# Substitutions in a nanobody designed against a metal-dependent transcriptional regulator

The target was a metal-dependent transcriptional regulator: MDTLLTKRERDCLIAIGDNSAEFPIRLVDLSRIMHIKPPSAIEILKKLEKYNFVARKDGMVVLTADGMEEYHKLLTSHRLFETLFVRMGIDEEKACEEVSSFDFMMEEKTVMDIMAGMGMPKVCPHGKPISDENMH

The starting binder was a nanobody, numbered sequentially along its chain: QVQLQESGGGLVQAGGSLRLSCVASGRTSSMKSFVWFRQAPGKERKFVAAIKDENTNYAESVKGRFTISRDNAKNTVHLQMNSLKPEDTAVYYCHSRRGWGGPPYWGKGTQVTVSS

Computed backbone of the complex, before any changes:
Amino acid sequence: MDTLLTKRERDCLIAIGDNSAEFPIRLVDLSRIMHIKPPSAIEILKKLEKYNFVARKDGMVVLTADGMEEYHKLLTSHRLFETLFVRMGIDEEKACEEVSSFDFMMEEKTVMDIMAGMGMPKVCPHGKPISDENMH
Amino acid sequence: QVQLQESGGGLVQAGGSLRLSCVASGRTSSMKSFVWFRQAPGKERKFVAAIKDENTNYAESVKGRFTISRDNAKNTVHLQMNSLKPEDTAVYYCHSRRGWGGPPYWGKGTQVTVSS
Repeated sequence: MDTLLTKRERDCLIAIGDNSAEFPIRLVDLSRIMHIKPPSAIEILKKLEKYNFVARKDGMVVLTADGMEEYHKLLTSHRLFETLFVRMGIDEEKACEEVSSFDFMMEEKTVMDIMAGMGMPKVCPHGKPISDENMH
Repeated sequence: QVQLQESGGGLVQAGGSLRLSCVASGRTSSMKSFVWFRQAPGKERKFVAAIKDENTNYAESVKGRFTISRDNAKNTVHLQMNSLKPEDTAVYYCHSRRGWGGPPYWGKGTQVTVSS
């Protein structure tokens, strides 16, 4: 209830996670990679900071520990539902697009219940681990 | 599934030009966003240019000198680099994804060396 992400916030969090694994990312570069203007990026980052998902320092952006956890939860949700959609016969491209519009709205408990109902799939259609436990 | 291969790097004198290519192969039909990064020895990897559909973005240090473009028919992205400077020396990497949440893909890089 208190920390429901918007689509824009979900996209930004994933963009930061994908692009700052070894080094913090510059805010201006993040905005360019996301194809949004810097003021829009700042607005989103302020909300992510309020949730304690990101930290900003000298124009650089990093995920906090809570942000990294949220990033992995988002990836798990995305990959699980992408796997479900592909199993049902939906094209991989369409599955990725459709799932990205709602994966951030799913509670972790619900995602885990669905995963159990699907037989605990370990790998998504792209060959990536669905959950952090399977990443190792 | 998807492989990215950069080419077109090499040794060039300052003021010269190079054209980099990034060819995507495999299941590429929905690759919507391509980004060029570069990394000089001992330095962090830095953003150079991005393209998504018709929208392009550039790092300030390359704006006006570099042009990113896309050939959808050949699943190829190009980086035209003009007025090259010694500070442009780096390994240039191509990066792509289907969307936020989808898997990221990286090429192995191509070396660009600009002599003074």

All structures and binding effects described here came from computational prediction, and none was measured.

## 1. Lys32His and Ala50Thr

Binder Lys32, in CDR1, had no consistent partner, and Ala50, in CDR2, only grazed target Arg32 and His35. Were the binder to take on Lys32His and Ala50Thr, the predicted result would be an improvement in binding. This mutant became the parent sequence, the best design so far and the basis for further substitutions.

Binder His32 found no consistent partner either, but Thr50 lay against target His35 and hydrogen-bonded to it. The new hydroxyl group was a plausible source of the gain, although this mutant alone could not separate the substitutions.

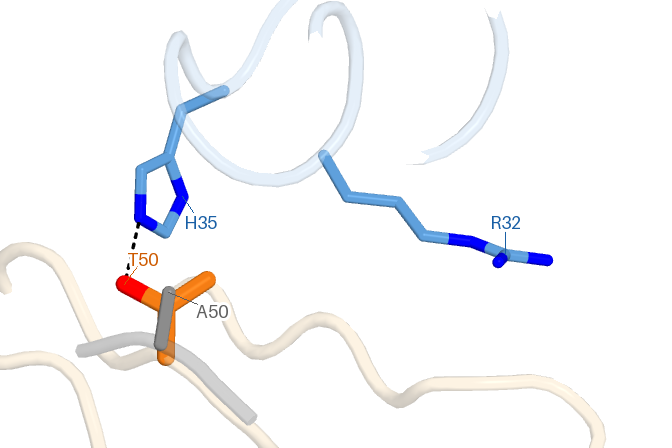
Ala50Thr is shown with the old side chain in gray, the new one in orange, and target Arg32 and His35 in blue. These views use one predicted model apiece and draw its polar contacts as dashes; some don't hold up in repeat predictions, and the text doesn't count them.

## 2. Thr50Ala

Thr50Ala removed the binder side chain that hydrogen-bonded to target His35, while keeping binder His32. Should the binder carry this substitution, its affinity would be expected to fall, so the parent sequence kept Thr50.

Alanine again only brushed target Arg32 and His35. The reversal isolated position 50 and suggested that, in this background, threonine helped by reaching the imidazole ring with a polar group.

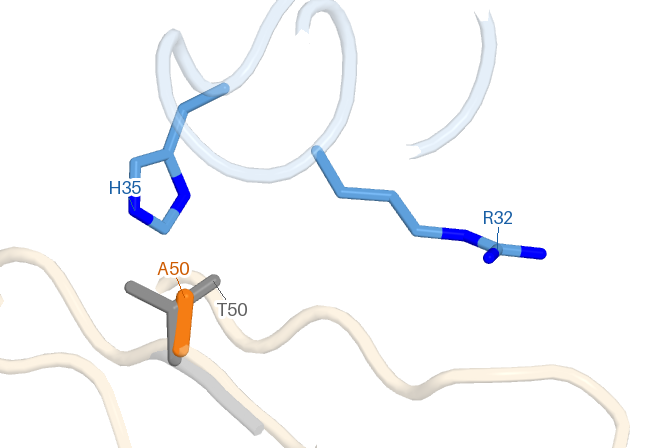
Thr50Ala is shown beside target Arg32 and His35.

## 3. Pro104Asn

Binder Pro104, in CDR3, made no lasting contact with the target. Should Pro104Asn be made, the prediction ran, recognition of the target would improve. Asn104 was carried forward.

The asparagine touched target Asp18 and Lys128 only lightly, and binder Arg98 lost a salt bridge to target Glu93, so the contacts did not readily explain the gain. Removing proline may have freed the backbone while offering an amide to a charged patch.

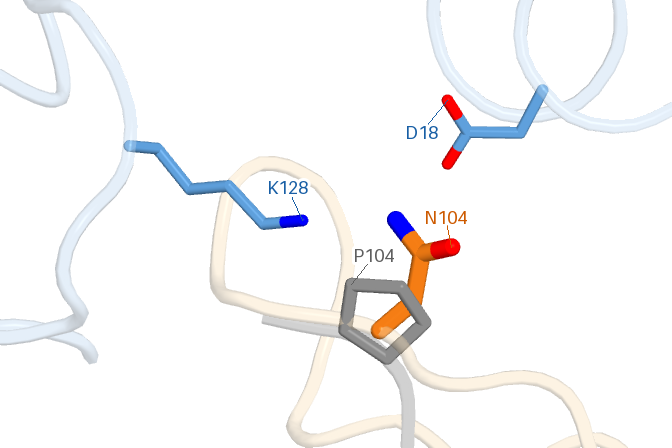
Pro104Asn is shown with target Asp18 and Lys128.

## 4. Asn57Leu and Tyr105Arg

Binder Asn57, in CDR2, rested against target Arg32 and hydrogen-bonded to its backbone and to target His35. Binder Tyr105, in CDR3, skimmed target His126. Swapped into the parent sequence, Asn57Leu and Tyr105Arg severely impaired predicted binding, and neither was kept.

Leucine stayed against the same residues without the hydrogen bonds, and binder Glu60 lost its salt bridge to target Arg32. Binder Arg105 bonded to the backbone of target His126 but brought its positive charge near target Lys128. Lost polar contacts, repulsion or both probably outweighed the gains, which included a hydrogen bond from binder Asn104 to target Asp18.

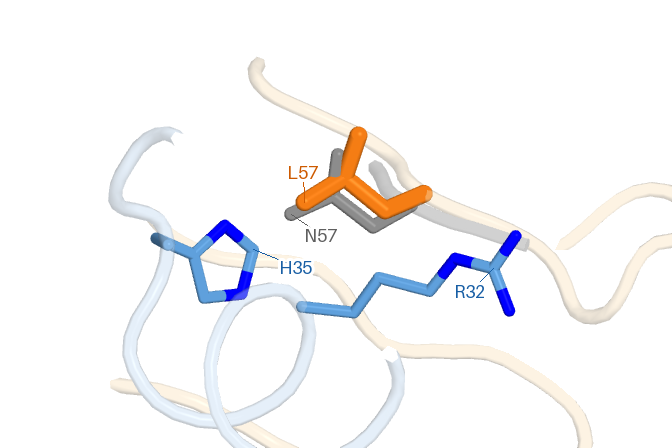
Asn57Leu is shown next to target Arg32 and His35.

## 5. Gly101Val

Binder Gly101, in CDR3, hydrogen-bonded through its backbone to target His78. Checked in silico, Gly101Val looked like a major downgrade, and glycine stayed.

The mutant could not be placed reliably on the target, leaving its contacts unknown. A branched side chain may have crowded the site or prevented a backbone conformation available to glycine.

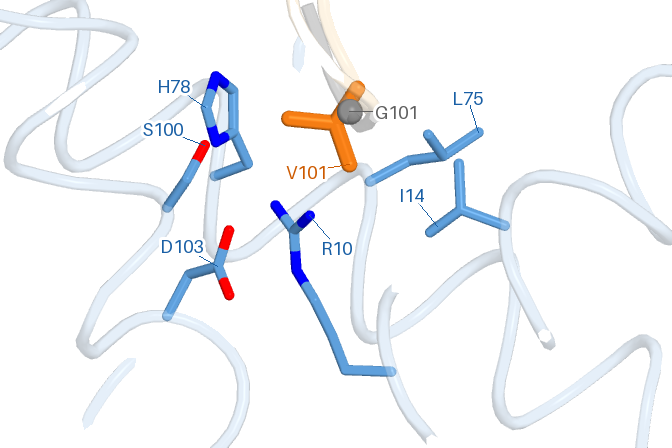
Gly101Val is shown among target Arg10, Ile14, Leu75, His78, Ser100 and Asp103.

## 6. Thr50Ala with Asn104 present

Binder Thr50 still hydrogen-bonded to target His35 in the parent sequence, which now contained Asn104. Were this binder to take on Thr50Ala, the computed result would be essentially no change in binding. Threonine was retained.

Alanine lost the hydrogen bond and grazed target Arg32 and His35, just as in mutant 2, so these contacts did not explain the different outcome. The benefit of threonine may have been modest or dependent on the rest of the sequence.

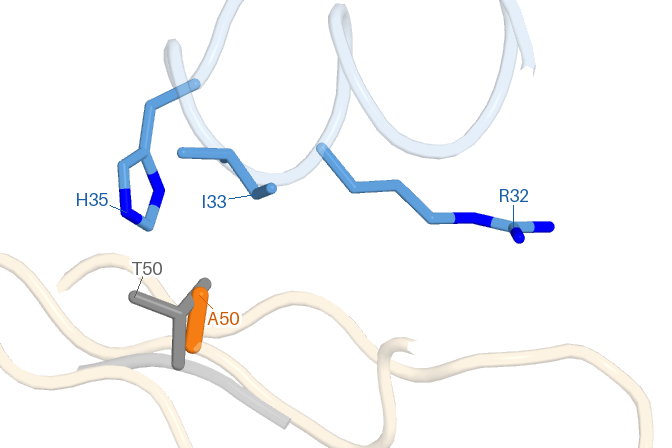
Thr50Ala is shown with target Arg32, Ile33 and His35.

## 7. Ile51Leu and Gly102Asp

Binder Ile51, in CDR2, made glancing contact with target His35, as did binder Gly102, in CDR3, with target His78 and Cys96. Should the binder carry Ile51Leu and Gly102Asp, its predicted affinity would fall. The parent sequence was unchanged.

Leucine behaved much like isoleucine. The aspartate hydrogen-bonded to target His78 and pressed against Cys96, but also approached the negative charge of target Glu82. Repulsion or the loss of glycine's flexibility could have offset those contacts, though a cost from leucine was not excluded.

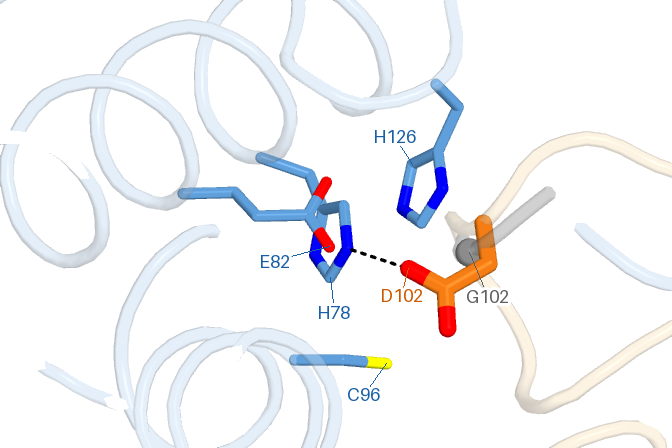
Gly102Asp is shown among target His78, Glu82, Cys96 and His126.

## 8. Gly102Pro

Here binder Gly102, lying loosely beside target His78 and Cys96, was replaced on its own. Should Gly102Pro be made, recognition of the target would be expected to deteriorate. Glycine was kept.

Proline nestled against target Leu75 and His78 and made a backbone hydrogen bond to the latter, while binder Gly101 lost its own bond to that histidine. The rigid ring probably reshaped a turn better served by glycine, so that new contacts came at a neighbor's expense.

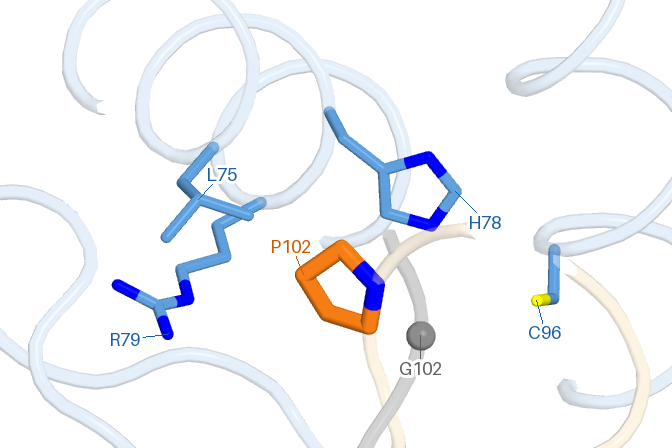
Gly102Pro is shown with target Leu75, His78, Arg79 and Cys96.

## 9. Ile51Met and Arg98Phe

Binder Ile51 brushed target His35, while binder Arg98, in CDR3, lay along target Glu93 and hydrogen-bonded to its backbone. Introduced into the parent sequence, Ile51Met and Arg98Phe did not appreciably alter modelled binding and were not adopted.

Methionine remained at the margin. Phenylalanine spread across target Glu93, Cys96 and Glu97, and binder Arg97 gained close contact with target Asp18. Broader packing may have compensated for the lost hydrogen bond.

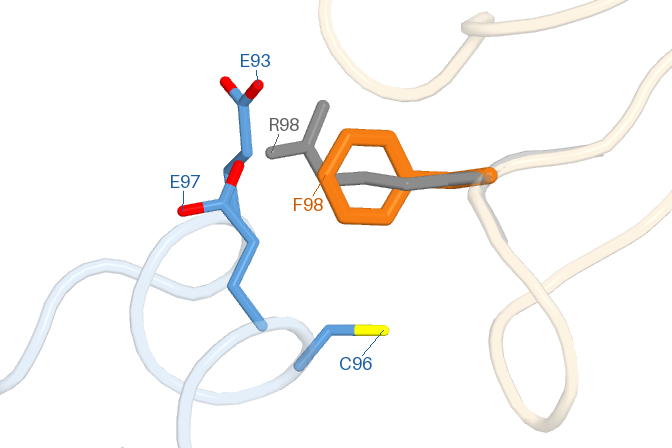
Arg98Phe is shown beside target Glu93, Cys96 and Glu97.

## 10. Ser30Thr

Binder Ser30, in CDR1, sat against target Glu93 and used its own backbone to hydrogen-bond to it. Checked computationally, Ser30Thr looked about neutral, and serine stayed.

Threonine preserved the packing but not the hydrogen bond, which suggested that this bond contributed little.

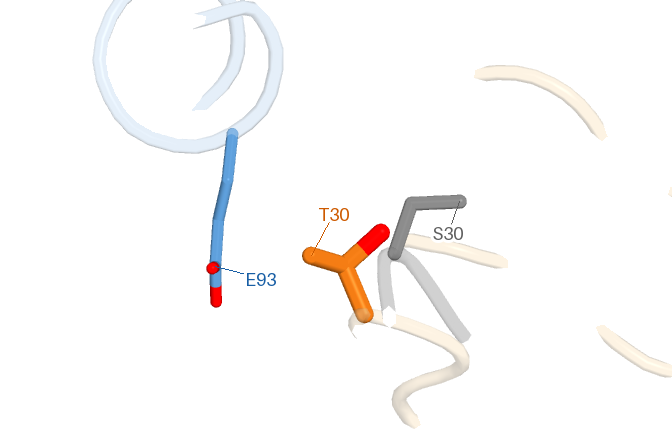
Ser30Thr is shown next to target Glu93.

## 11. Arg97Phe and Arg98Gly

In CDR3, binder Arg97 formed a salt bridge with target Asp18, and binder Arg98 bonded to the backbone of target Glu93. Were the binder to take on Arg97Phe and Arg98Gly, the predicted result would be stronger binding. Both entered the parent sequence.

Phenylalanine settled against target Asp18, Asn19 and Ile33, whereas glycine had no stable partner. Binder His32, Val35 and Phe37 gained contact with target Glu93, Ile33 and Phe23, respectively. Meanwhile, binder Glu44 left target Phe23, and binder Thr50 lost its hold on target His35. The interface seemed to have resettled, with nonpolar packing making up for the salt bridge, but neither substitution could be credited alone.

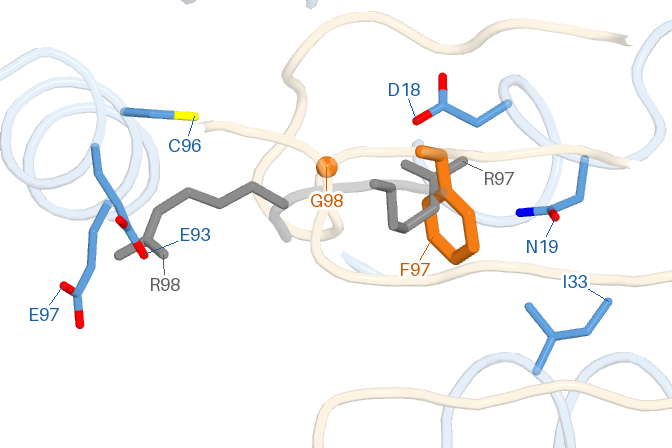
Arg97Phe and Arg98Gly are shown with target Asp18, Asn19, Ile33, Glu93, Cys96 and Glu97.

## 12. His32Tyr and Trp100Phe

Binder His32 now touched target Glu93. Binder Trp100, in CDR3, lay against target Cys96, Glu97 and Ser100, with its backbone hydrogen-bonded to target Arg10. Should the binder carry His32Tyr and Trp100Phe, its computed affinity would hold roughly steady. Neither was carried forward.

Tyrosine only grazed target His126, but binder Ser29 and Met31 took up contact with target Glu93. Phenylalanine kept the contacts with target Arg10 and Ser100 and added a backbone bond to target His78. A smaller aromatic ring appeared tolerable, although opposing effects of the substitutions could have cancelled.

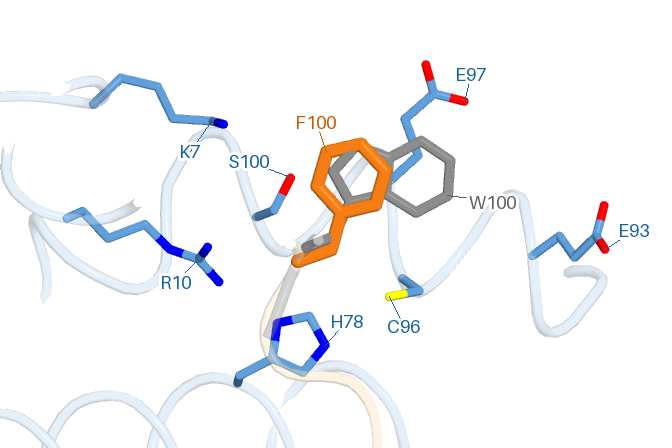
Trp100Phe is shown among target residues including Arg10, His78, Cys96, Glu97 and Ser100.

## 13. Phe97Leu

Binder Phe97 rested on target Asp18, Asn19 and Ile33. Should Phe97Leu be made, modelled recognition of the target would improve. This mutant became the parent sequence.

Leucine itself lay against only target Asn19. Binder Trp100, however, moved off target Ser100 and onto the nonpolar Ile14 and Ala15, and binder Glu44 regained target Phe23. Binder His32 and Trp106 lost contact with target Glu93 and Phe23, respectively. The smaller hydrophobic side chain may have helped indirectly, by letting the loop seat its tryptophan on a more suitable surface.

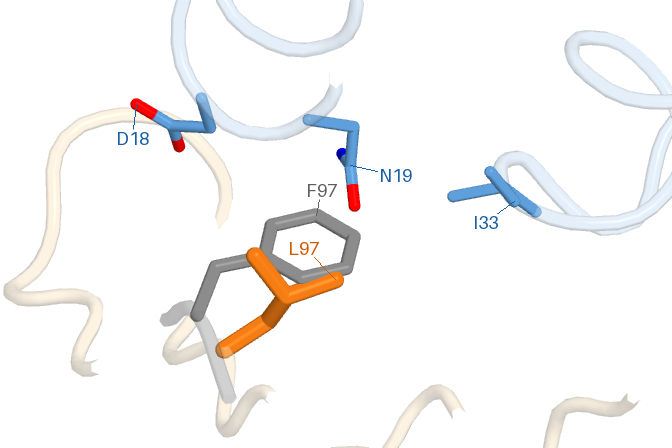
Phe97Leu is shown beside target Asp18, Asn19 and Ile33.

## 14. Ser30Pro and Gly102Leu

Binder Ser30 now skimmed target His126, and binder Gly102 still brushed target His78 and Cys96. Placed in the parent sequence, Ser30Pro and Gly102Leu greatly weakened predicted binding and were discarded.

Proline met target Glu93, leucine met target Cys96 and His126, and binder Ser29 hydrogen-bonded to that histidine. Yet binder Arg27 lost its salt bridge to target Glu92, and binder Phe37 came away from target Asn19 and Ile33. A stiffer CDR1, a bulkier CDR3 or both may have displaced the nanobody.

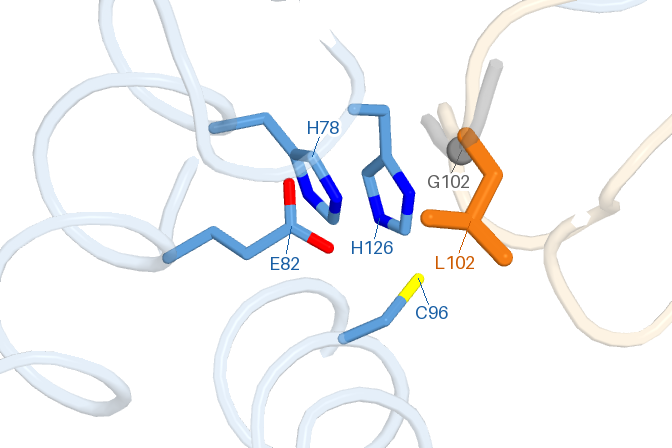
Gly102Leu is shown with target His78, Glu82, Cys96 and His126.

## 15. Thr50Ala and Gly102Ser

By this stage binder Thr50 only grazed target Arg32, Ile33 and His35, while binder Gly102 lightly touched target His78 and Cys96. Checked in silico, Thr50Ala with Gly102Ser looked like a severe downgrade, and the parent sequence stood.

No dependable bound arrangement emerged. Since threonine had already lost its hydrogen bond, and every other mutant replacing Gly102 had fared worse, serine was the likelier cause. Alanine could also have contributed, as in mutant 2.

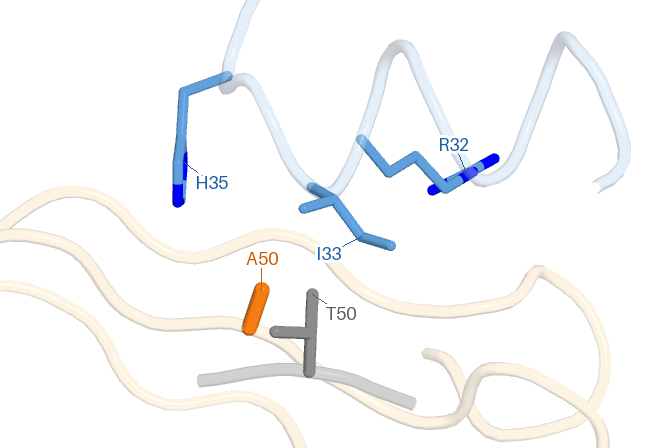
Thr50Ala is shown near target Arg32, Ile33 and His35.

## 16. Val35Tyr and Asn57Leu

Binder Val35, in CDR1, sat against target Ile33, and binder Asn57 hydrogen-bonded to target His35 and the Arg32 backbone. Were the binder to take on Val35Tyr and Asn57Leu, the expected result would be a large loss of binding. Neither was kept.

The modelled complex was too uncertain to interpret. Tyrosine may have been too large for the space, and leucine could not reproduce the amide's hydrogen bonds. Both mutants containing Asn57Leu fared far worse, which cast suspicion on it without isolating it.

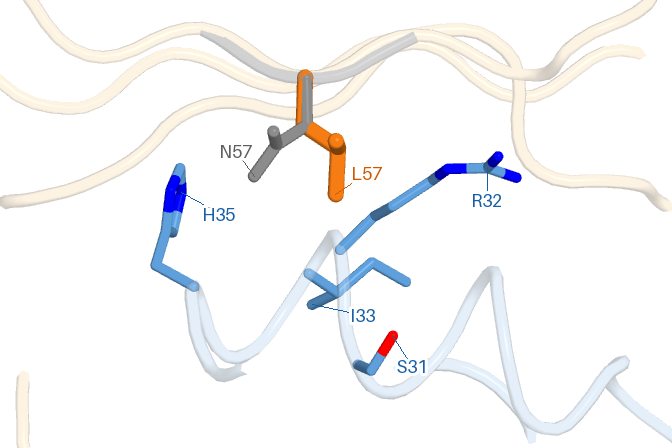
Asn57Leu is shown laid onto the parent sequence's pose, with target Ser31, Arg32, Ile33 and His35.

## 17. Asn104Lys

Binder Asn104 now lay against target Asp18 and hydrogen-bonded to it, while its backbone bonded to target Lys128. Should the binder carry Asn104Lys, its predicted affinity would fall. Asparagine was retained.

Lysine kept the backbone bond, formed a salt bridge with target Asp18 and hydrogen-bonded to target Tyr71. Binder Leu97 also reached target Asp18, while binder Glu44 lost target Phe23. These mostly favorable contacts did not explain the decline. The cost of desolvating and ordering a long charged side chain may have exceeded the return.

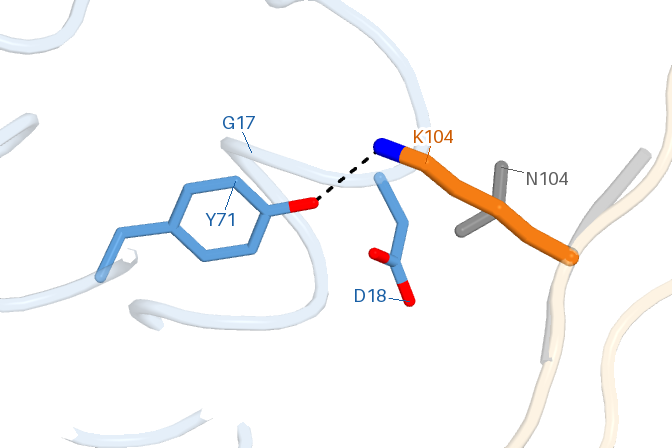
Asn104Lys is shown with target Gly17, Asp18 and Tyr71.

## The resulting design

The best design overall was mutant 13: QVQLQESGGGLVQAGGSLRLSCVASGRTSSMHSFVWFRQAPGKERKFVATIKDENTNYAESVKGRFTISRDNAKNTVHLQMNSLKPEDTAVYYCHSLGGWGGPNYWGKGTQVTVSS

It carried Lys32His, Ala50Thr, Arg97Leu, Arg98Gly and Pro104Asn. Its predicted binding was far better than that of the starting nanobody, and its interface was modelled with confidence.

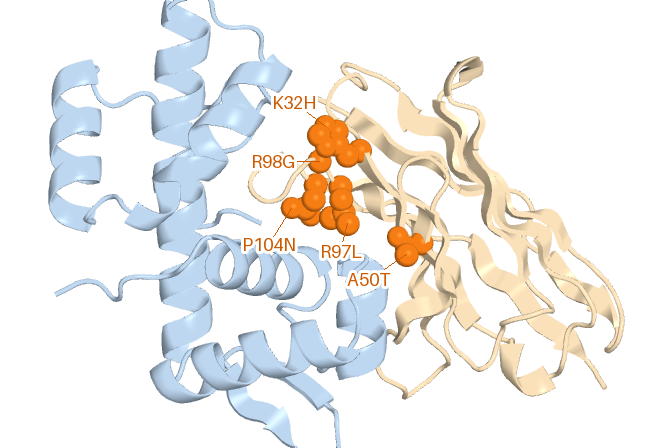
The final complex is shown with the target in pale blue, the binder in pale orange and the side chains that differ from the start as orange spheres.

## What this target wants from a binder

In CDR3, the predictions favored a medium-sized hydrophobic residue at position 97, against target Asn19: leucine outperformed phenylalanine when Gly98 followed it. They favored the neutral amide of Asn104, facing target Asp18, over proline or lysine. Binder Trp100 covered target Ile14, Ala15 and Met34, although phenylalanine seemed acceptable in an earlier background. Glycine was preferred at binder positions 101 and 102, beside target His78, where every mutant with a replacement fared worse.

Around target Arg32, Ile33 and His35, the favored design combined nonpolar packing from binder Val35 and framework Phe37 and Phe47 with hydrogen bonds from Asn57 and a salt bridge from Glu60. Binder Thr50 helped in one background but was dispensable in another. Elsewhere, binder Arg27 paired with target Glu92; like the framework contacts, this was never tested by substitution.

The predictions argued against bulk or rigidity in the glycine turn. More tentatively, they disfavored removing the amide at binder position 57, enlarging binder position 35, or placing like charges near target Glu82 and Lys128. A new hydrogen bond or salt bridge was not enough to improve predicted binding, which seemed to depend more on how the whole interface fitted together.